# A nanobody against bacterial inositol monophosphatase

The nanobody covered a surface of bacterial inositol monophosphatase made of one helix, several strands rich in hydrophobic residues, and the loops beside them.

Target sequence: MVIRAGDAAMQRFREGVIPDKKPDRSPVTAADREVERTIRDYVLSEYPHAEFFGEETGTHGNNPDLRFVVDPIDGTRAFVRGLPTWSVLLGIEAAGVPVVGIAYMPACGDFFSAVQGHGATHNGRRVRVSKVGPLADATVTHGCLQQFTESGLAAALVRLADTTDSARGFPDFDGYRQVLLGRSDAMVDPGVKPYDICAAAVLIREAGGRLTSIEGEETIYGGSAIASNGVIHDELVAALRATPQK

Starting nanobody: DVQLVESGGGLVNPGGSLRLSCAASGRVSSSDAFGWFRQAPGKEREFVVAIFGDGSTSDAVSLEGRFTISRDNAKNTVYLQINSLRPEDTAVYYCASSRPVILPGVFHRSLVHYWGQGTLVTVSS

The two are predicted to dock like this:
Amino acid sequence: MVIRAGDAAMQRFREGVIPDKKPDRSPVTAADREVERTIRDYVLSEYPHAEFFGEETGTHGNNPDLRFVVDPIDGTRAFVRGLPTWSVLLGIEAAGVPVVGIAYMPACGDFFSAVQGHGATHNGRRVRVSKVGPLADATVTHGCLQQFTESGLAAALVRLADTTDSARGFPDFDGYRQVLLGRSDAMVDPGVKPYDICAAAVLIREAGGRLTSIEGEETIYGGSAIASNGVIHDELVAALRATPQK
Amino acid sequence: DVQLVESGGGLVNPGGSLRLSCAASGRVSSSDAFGWFRQAPGKEREFVVAIFGDGSTSDAVSLEGRFTISRDNAKNTVYLQINSLRPEDTAVYYCASSRPVILPGVFHRSLVHYWGQGTLVTVSS
Repeated sequence: MVIRAGDAAMQRFREGVIPDKKPDRSPVTAADREVERTIRDYVLSEYPHAEFFGEETGTHGNNPDLRFVVDPIDGTRAFVRGLPTWSVLLGIEAAGVPVVGIAYMPACGDFFSAVQGHGATHNGRRVRVSKVGPLADATVTHGCLQQFTESGLAAALVRLADTTDSARGFPDFDGYRQVLLGRSDAMVDPGVKPYDICAAAVLIREAGGRLTSIEGEETIYGGSAIASNGVIHDELVAALRATPQK
Repeated sequence: DVQLVESGGGLVNPGGSLRLSCAASGRVSSSDAFGWFRQAPGKEREFVVAIFGDGSTSDAVSLEGRFTISRDNAKNTVYLQINSLRPEDTAVYYCASSRPVILPGVFHRSLVHYWGQGTLVTVSS
């Protein structure tokens, strides 16, 4: 299902697309809509009582015990620019808890899967987060600069340079991919919707890490995310609070 | 359209072994995933082990590999071998099956299409 949808989107990716703009100024393409409809129709044919929450089609059904959370193309801006870092994201919540996470990056050849209690895999092999600590020794990836400024976190973003060994901008799921592969010690994402991070929440947890909001709450509904190796998580939450300096 | 009937439960001594069977009938496919869950008194039903259409298996990370699943497609029967039994293994054991909708290799209690009635395993203290 997810692999087929992502592979079908590769045709549009190679050809180039002209995006539409949504009311919130975010881009969308025919590929986004096709991927989401394909996944939704297949899911609901097999689980007709499930709730489905997709970026492009919104909520279908009402079932808090089984909810599918889909971002059909995470990183549509990367997709339309021909950058390989877009992904198809599928998360599943059971009674409000993320329990299955799947991320497919067709242009990169990366496939991630995790099920609660089963661990996380990349291309069929077990993966784990890094063990690097303290925060001063850490490599951190971070999301979109505009979202940092809009969230009042511009100073906190710059402070990452003062508190870490290295901080780099990584788009969309690619920042979480680096954490899952142990190449980055944390990803900081100041502006997310649940469909951006539901899959990551399961993947990171099953890989031995932690995912919270920037405030440190274990939720995908907080509007922000920190995904980390767990070792540096509390230090990073503290650093990002942008505590007024005297 | 799939019925699952467990058997082989009972009272066993600590350190012993037990083999549970799950007979599947109805519209069973060789591509279907099968697995075992268990539910101890006062606890949630937890994943034990699964076997997939390609013969690969997945076991709960927390159970330390003491549980082995096998499948006989000719008999439409799935087996759970439990070794080195402990008092904390006392539970009702449920057979479960699901169609491979999401991916081969995804098996979670919330995605199960069919459940058995359960068989009780009691490990004496």

Numbering runs sequentially along each chain and follows no antibody scheme. All structures and effects on binding were computed with a model, and none was measured.

At the outset, the binder's CDR3 lay across the target's helix at Tyr42 and Glu46, the adjoining Tyr47, and strand residues including Leu66, Phe68 and Ile92. CDR2 and the framework met the target's Gly117 and His118. Each design was made from, and compared with, the best so far, called the parent sequence.

## 1. Ser58

Alanine in place of the binder's Ser58, in CDR2, left predicted affinity about the same. Serine had hydrogen-bonded to the target's His118, whereas alanine simply packed against it, so that bond appeared dispensable. The parent sequence was kept.

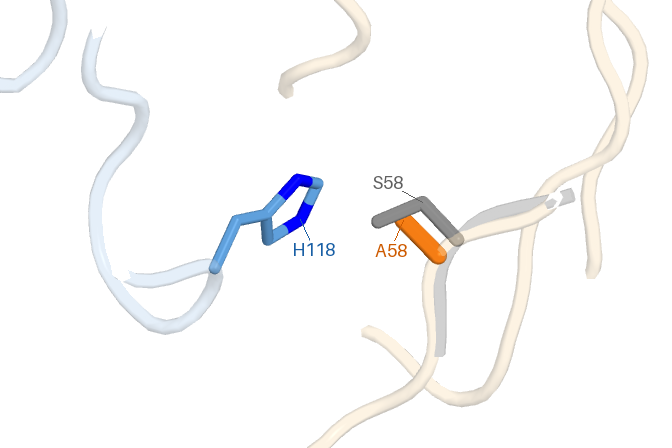
Alanine in place of Ser58 beside target His118, with the old side chain gray, the new one orange and target residues blue. Throughout, dashed lines are the polar contacts of just the one model drawn; a bond that most other predictions lack is treated as absent in the text.

## 2. Val101, Ile102 and Ser110

With glutamate in place of Val101, threonine in place of Ile102 and alanine in place of Ser110, all in CDR3, the modelled interface improved. Position 102 left the target's Phe68, Leu90 and Ile92 to pack against Glu46, while binder Leu111 gained contact with Phe68. Position 110 still only grazed the target.

Glu101 gave up valine's packing on the target's Tyr42, Glu46 and Tyr47 and brought a like charge near Glu46. Binder Leu103 also lost its hydrophobic partners. These contacts did not readily explain the gain, but all three substitutions were carried forward.

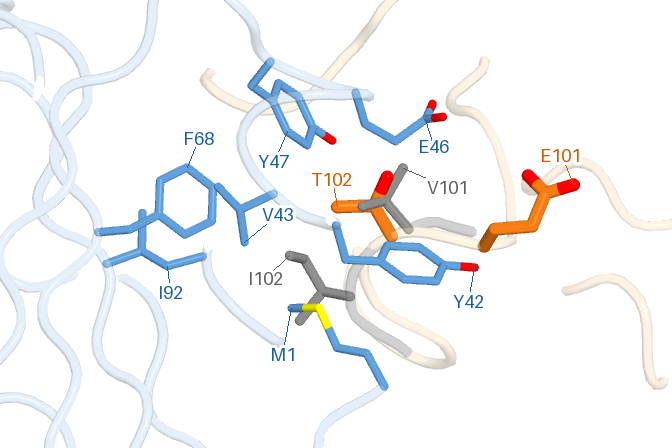
Threonine in place of Ile102 and glutamate in place of Val101, with target residues including Tyr42, Glu46 and Phe68.

## 3. Asp59, Leu103 and Leu111

Glycine in place of Asp59, aspartate in place of Leu103 and glycine in place of Leu111 made predicted affinity fall sharply. The model could no longer place the binder with confidence. Asp59 had been peripheral, but Leu103 had rested on the target's Met1, and Leu111 on Tyr47, Leu66, Phe68 and Ile92. Removing both leucines plausibly stripped away hydrophobic anchoring, and the design was dropped.

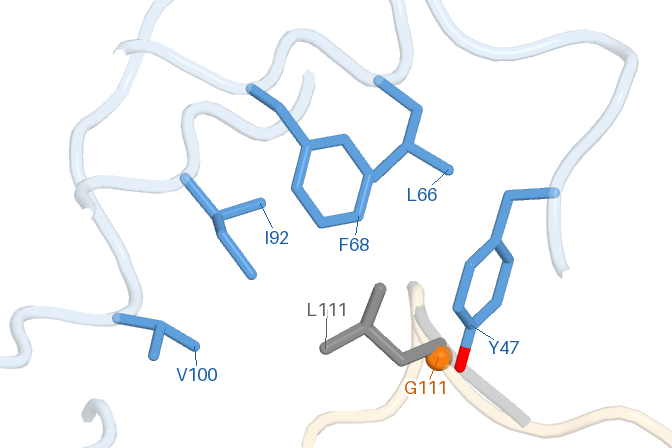
Glycine in place of Leu111, laid onto the earlier pose, with target Tyr47, Leu66, Phe68 and Ile92.

## 4. Pro100

Glycine in place of the binder's Pro100 was predicted to improve binding. Neither residue touched the target consistently, but binder Arg99 now packed on the target's Glu46, and Leu103 on Phe68. A freer backbone may have let CDR3 settle more closely. This became the parent sequence.

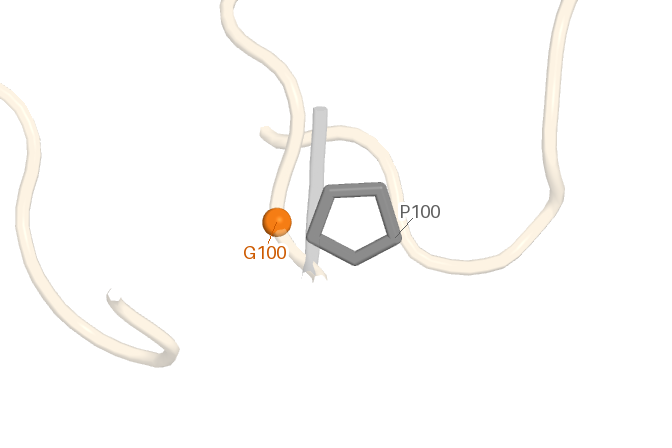
Glycine in place of Pro100, with no target residue close enough to be drawn.

## 5. Ser58 and Phe107

The modelled interface deteriorated severely with valine in place of Ser58 and tyrosine in place of Phe107. Both positions lost their hydrogen bonds to the target's His118, although tyrosine packed on it and on Val115. Framework Val61 also lost its backbone bond to the target's Gly117. Extra bulk may have displaced this edge of the interface, and neither substitution was kept.

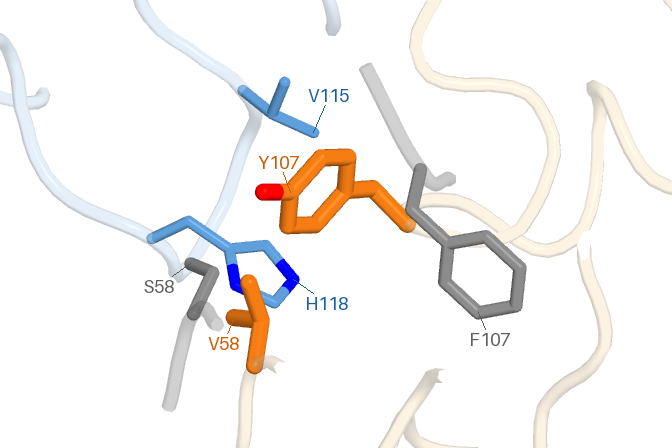
Tyrosine in place of Phe107 and valine in place of Ser58, with target Val115 and His118.

## 6. Ser98 and Gly105

Predicted affinity rose with lysine in place of Ser98 and asparagine in place of Gly105. Neither original residue had made steady contact. Lysine only brushed the target's Tyr47 and asparagine stayed clear, but binder Glu101 gained a backbone hydrogen bond to the target's Glu46. The benefit was perhaps indirect, through the shape of CDR3, and both substitutions entered the parent sequence.

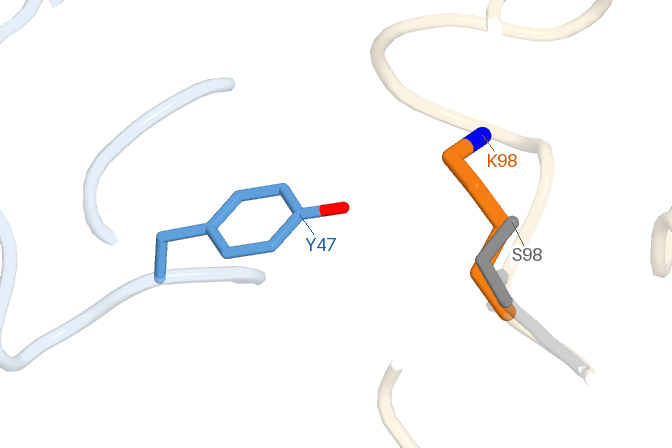
Lysine in place of Ser98, with target Tyr47.

## 7. Leu103

Glutamine in place of the binder's Leu103 was predicted to impair binding greatly. Leucine had packed on the target's Met1 and Phe68, whereas glutamine lay against Ile3 and made a backbone bond to Met1. Binder Glu101 and Thr102 lost hydrogen bonds to the target's Glu46 and Tyr42, respectively. A polar amide probably suited this greasy patch poorly, so leucine stayed.

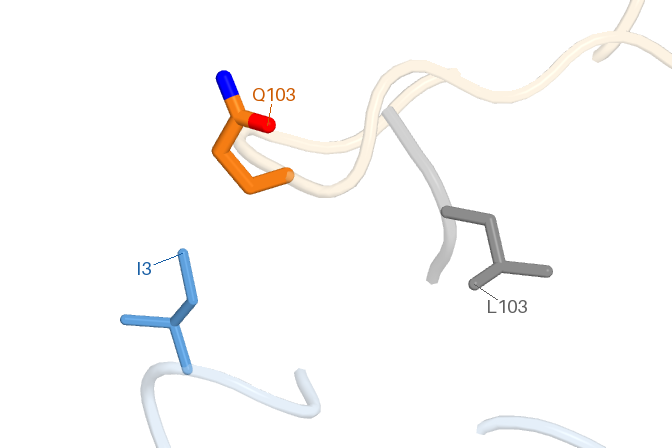
Glutamine in place of Leu103, with the old binder laid onto the new pose, beside target Ile3.

## 8. Leu111 and His113

Phenylalanine in place of Leu111 and arginine in place of His113 made the nanobody less likely to bind, by the model. Phenylalanine kept leucine's packing partners but lost the backbone bond to the target's Tyr47. Histidine had packed on that tyrosine and bonded to the backbone of Glu46, while arginine found no stable partner. Either loss could have mattered, and the pair was discarded.

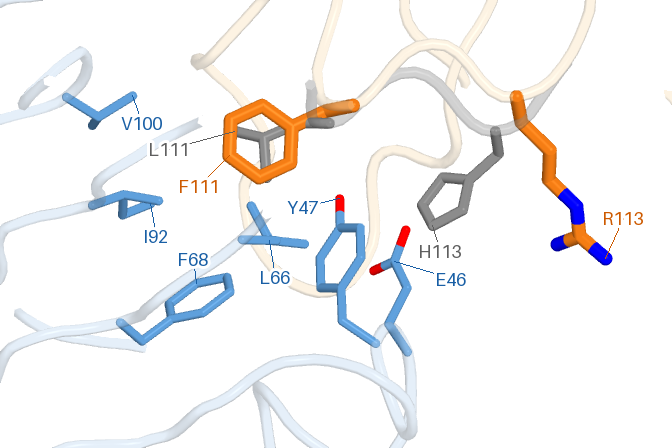
Phenylalanine in place of Leu111 and arginine in place of His113, with target Glu46, Tyr47, Leu66 and Ile92.

## 9. Glu101, Thr102 and Ala110

With valine in place of Glu101, leucine in place of Thr102 and serine in place of Ala110, predicted affinity fell. In the parent sequence, Thr102 packed on the target's Met1, Tyr42, Val43 and Glu46, and hydrogen-bonded to Glu46 and the Tyr42 backbone. Leucine kept much of the packing and its own backbone bond, but had no hydroxyl to offer. Valine touched Tyr42 but lost the bond to Glu46, and serine remained marginal. The lost polar contacts were a likely cause, and the parent sequence stood.

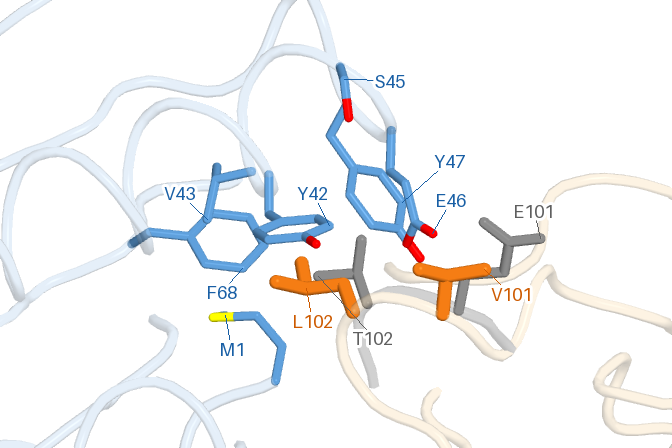
Leucine in place of Thr102 and valine in place of Glu101, with target Met1, Tyr42, Val43 and Glu46.

## 10. Phe107

Leucine in place of the binder's Phe107 left the modelled interface essentially unchanged. The bond to the target's His118 came from the backbone and survived without the ring. Phenylalanine was retained.

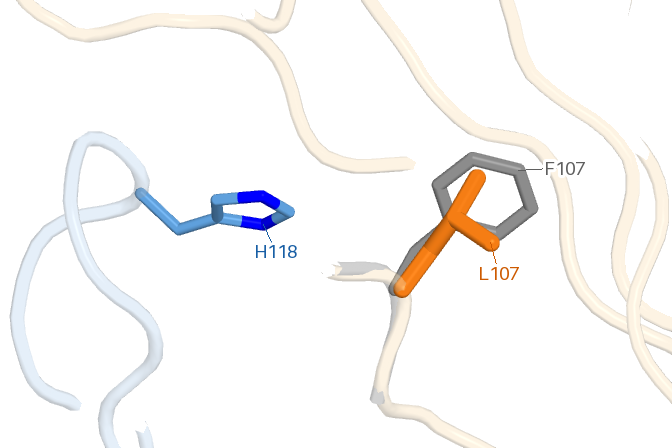
Leucine in place of Phe107, with target His118.

## 11. Ser58, Thr102 and Val106

Alanine in place of Ser58, serine in place of Thr102 and proline in place of Val106 caused a large fall in predicted affinity. Despite its hydroxyl, serine lost all steady contact, suggesting that threonine's methyl helped seat it against the helix. Proline kept the target's Val100 but exchanged Val115 for Ile102, and alanine only skimmed His118. Since that alanine had been tolerated earlier, suspicion fell on the CDR3 substitutions. None was adopted.

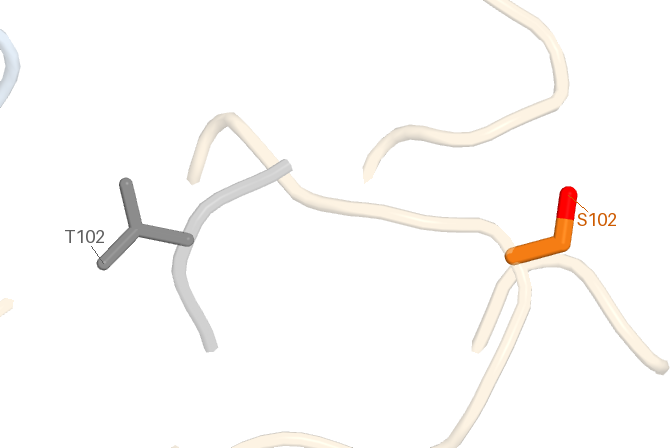
Serine in place of Thr102, with the old binder laid onto the new pose and no target residue close enough to be drawn.

## 12. Lys98 and Thr102

The modelled interface deteriorated with leucine in place of Lys98 and arginine in place of Thr102. Leucine, like lysine, hardly reached the target's Tyr47. Arginine packed on Tyr42 and made a backbone bond to Met1, but lost threonine's bonds to the helix. It was probably too long for that niche, and the design was set aside.

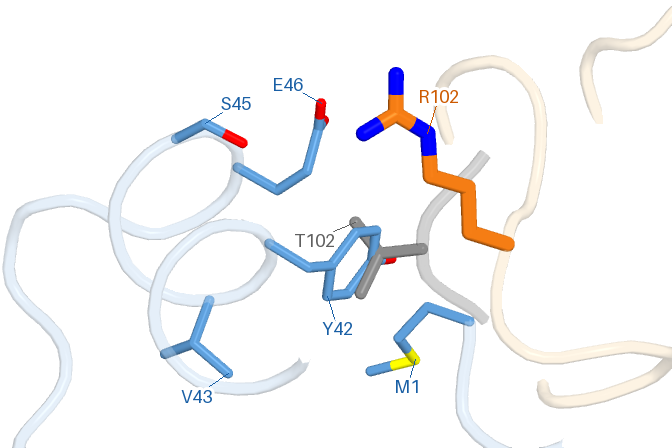
Arginine in place of Thr102, with target Met1, Tyr42, Val43 and Glu46.

## 13. Phe107

Methionine in place of the binder's Phe107 had no clear effect on predicted binding. The backbone bond to the target's His118 again persisted, consistent with a minor role for the aromatic ring. The parent sequence was unchanged.

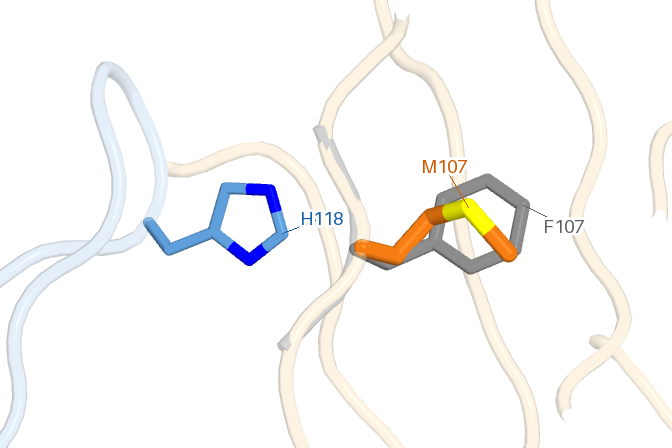
Methionine in place of Phe107, with target His118.

## 14. Glu101, Ala110 and Leu111

With lysine in place of Glu101, tryptophan in place of Ala110 and valine in place of Leu111, the nanobody was far less likely to bind, by the model. Despite its complementary charge, lysine made only glancing contact with the target's Glu46, and the backbone bond was lost. Tryptophan packed on Asp65 and Ala94. Valine held Tyr47 but fell short of Leu66 and Ile92, perhaps leaving that hollow underfilled. All three were dropped.

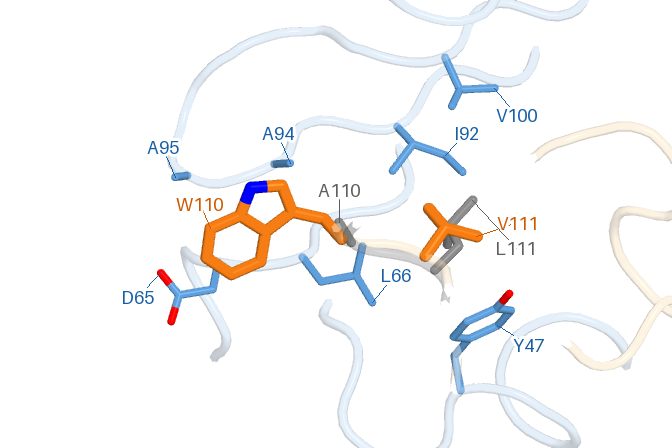
Valine in place of Leu111 and tryptophan in place of Ala110, with target Tyr47, Asp65, Leu66, Ile92 and Ala94.

## 15. Ser58, Lys98 and His113

Threonine in place of Ser58, arginine in place of Lys98 and phenylalanine in place of His113 were together predicted to impair binding. Arginine gained a hydrogen bond to the target's Tyr47, but threonine lost the one to His118. Phenylalanine packed on Glu46 and Tyr47, yet its ring could not donate histidine's hydrogen bond, a possible cause of the decline. The parent sequence remained.

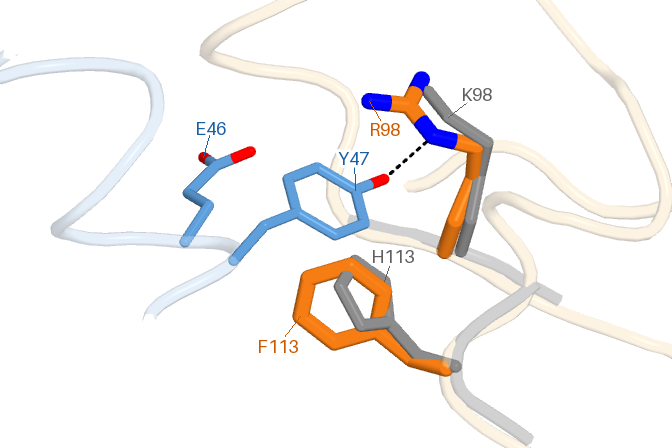
Phenylalanine in place of His113 and arginine in place of Lys98, with target Glu46 and Tyr47.

## 16. Ala110

Predicted affinity fell with histidine in place of the binder's Ala110. Alanine had just grazed the target's Leu66 and Ala94, whereas histidine packed on Ala94. The added contact did not help, perhaps because the ring crowded the site, and alanine was kept.

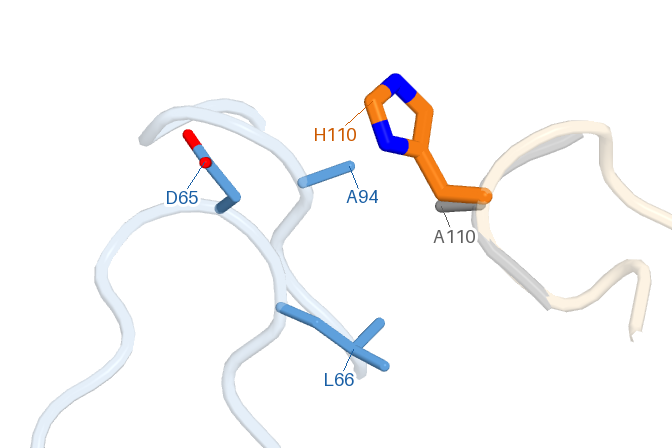
Histidine in place of Ala110, with target Asp65, Leu66 and Ala94.

## What the predictions favored

Design 6 was the best overall, with a confidently modelled interface and much higher predicted affinity than the start. It carried Lys98, Gly100, Glu101, Thr102, Asn105 and Ala110.

Final nanobody: DVQLVESGGGLVNPGGSLRLSCAASGRVSSSDAFGWFRQAPGKEREFVVAIFGDGSTSDAVSLEGRFTISRDNAKNTVYLQINSLRPEDTAVYYCASKRGETLPNVFHRALVHYWGQGTLVTVSS

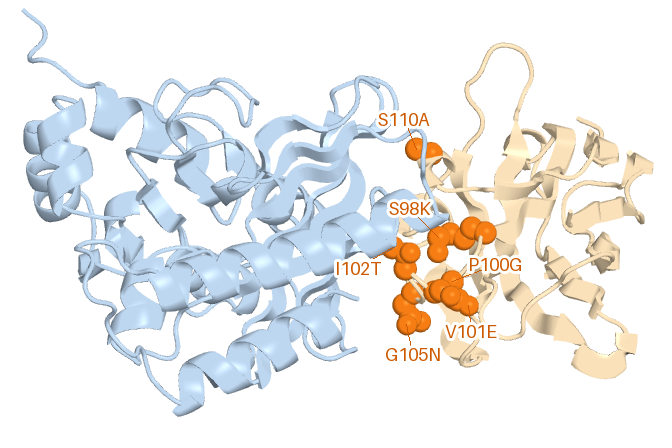
The final complex, with the target pale blue, the binder pale orange and side chains that differ from the start as orange spheres.

The predictions favored leucine at binder position 103, against the target's Met1 and Phe68, and at 111, against Tyr47, Leu66 and Ile92. Along the target's helix they favored threonine at 102 and histidine at 113, each able to pack and hydrogen-bond, although alternatives were only tested in combination. Glycine at 100 helped without steady contact.

Binder Val106 and His108 covered the strands around the target's Val115, while framework Phe47 and Val61 met His118. Beside them, position 107 bonded through its backbone and accepted phenylalanine, leucine or methionine, and position 58 accepted serine or alanine.

The model argued against a polar residue at 103 and bulk at 110. Less directly, it disfavored branched side chains at 58, resizing Leu111, and any substitution that loosened the hydrogen bonds to the target's Tyr42 and Glu46.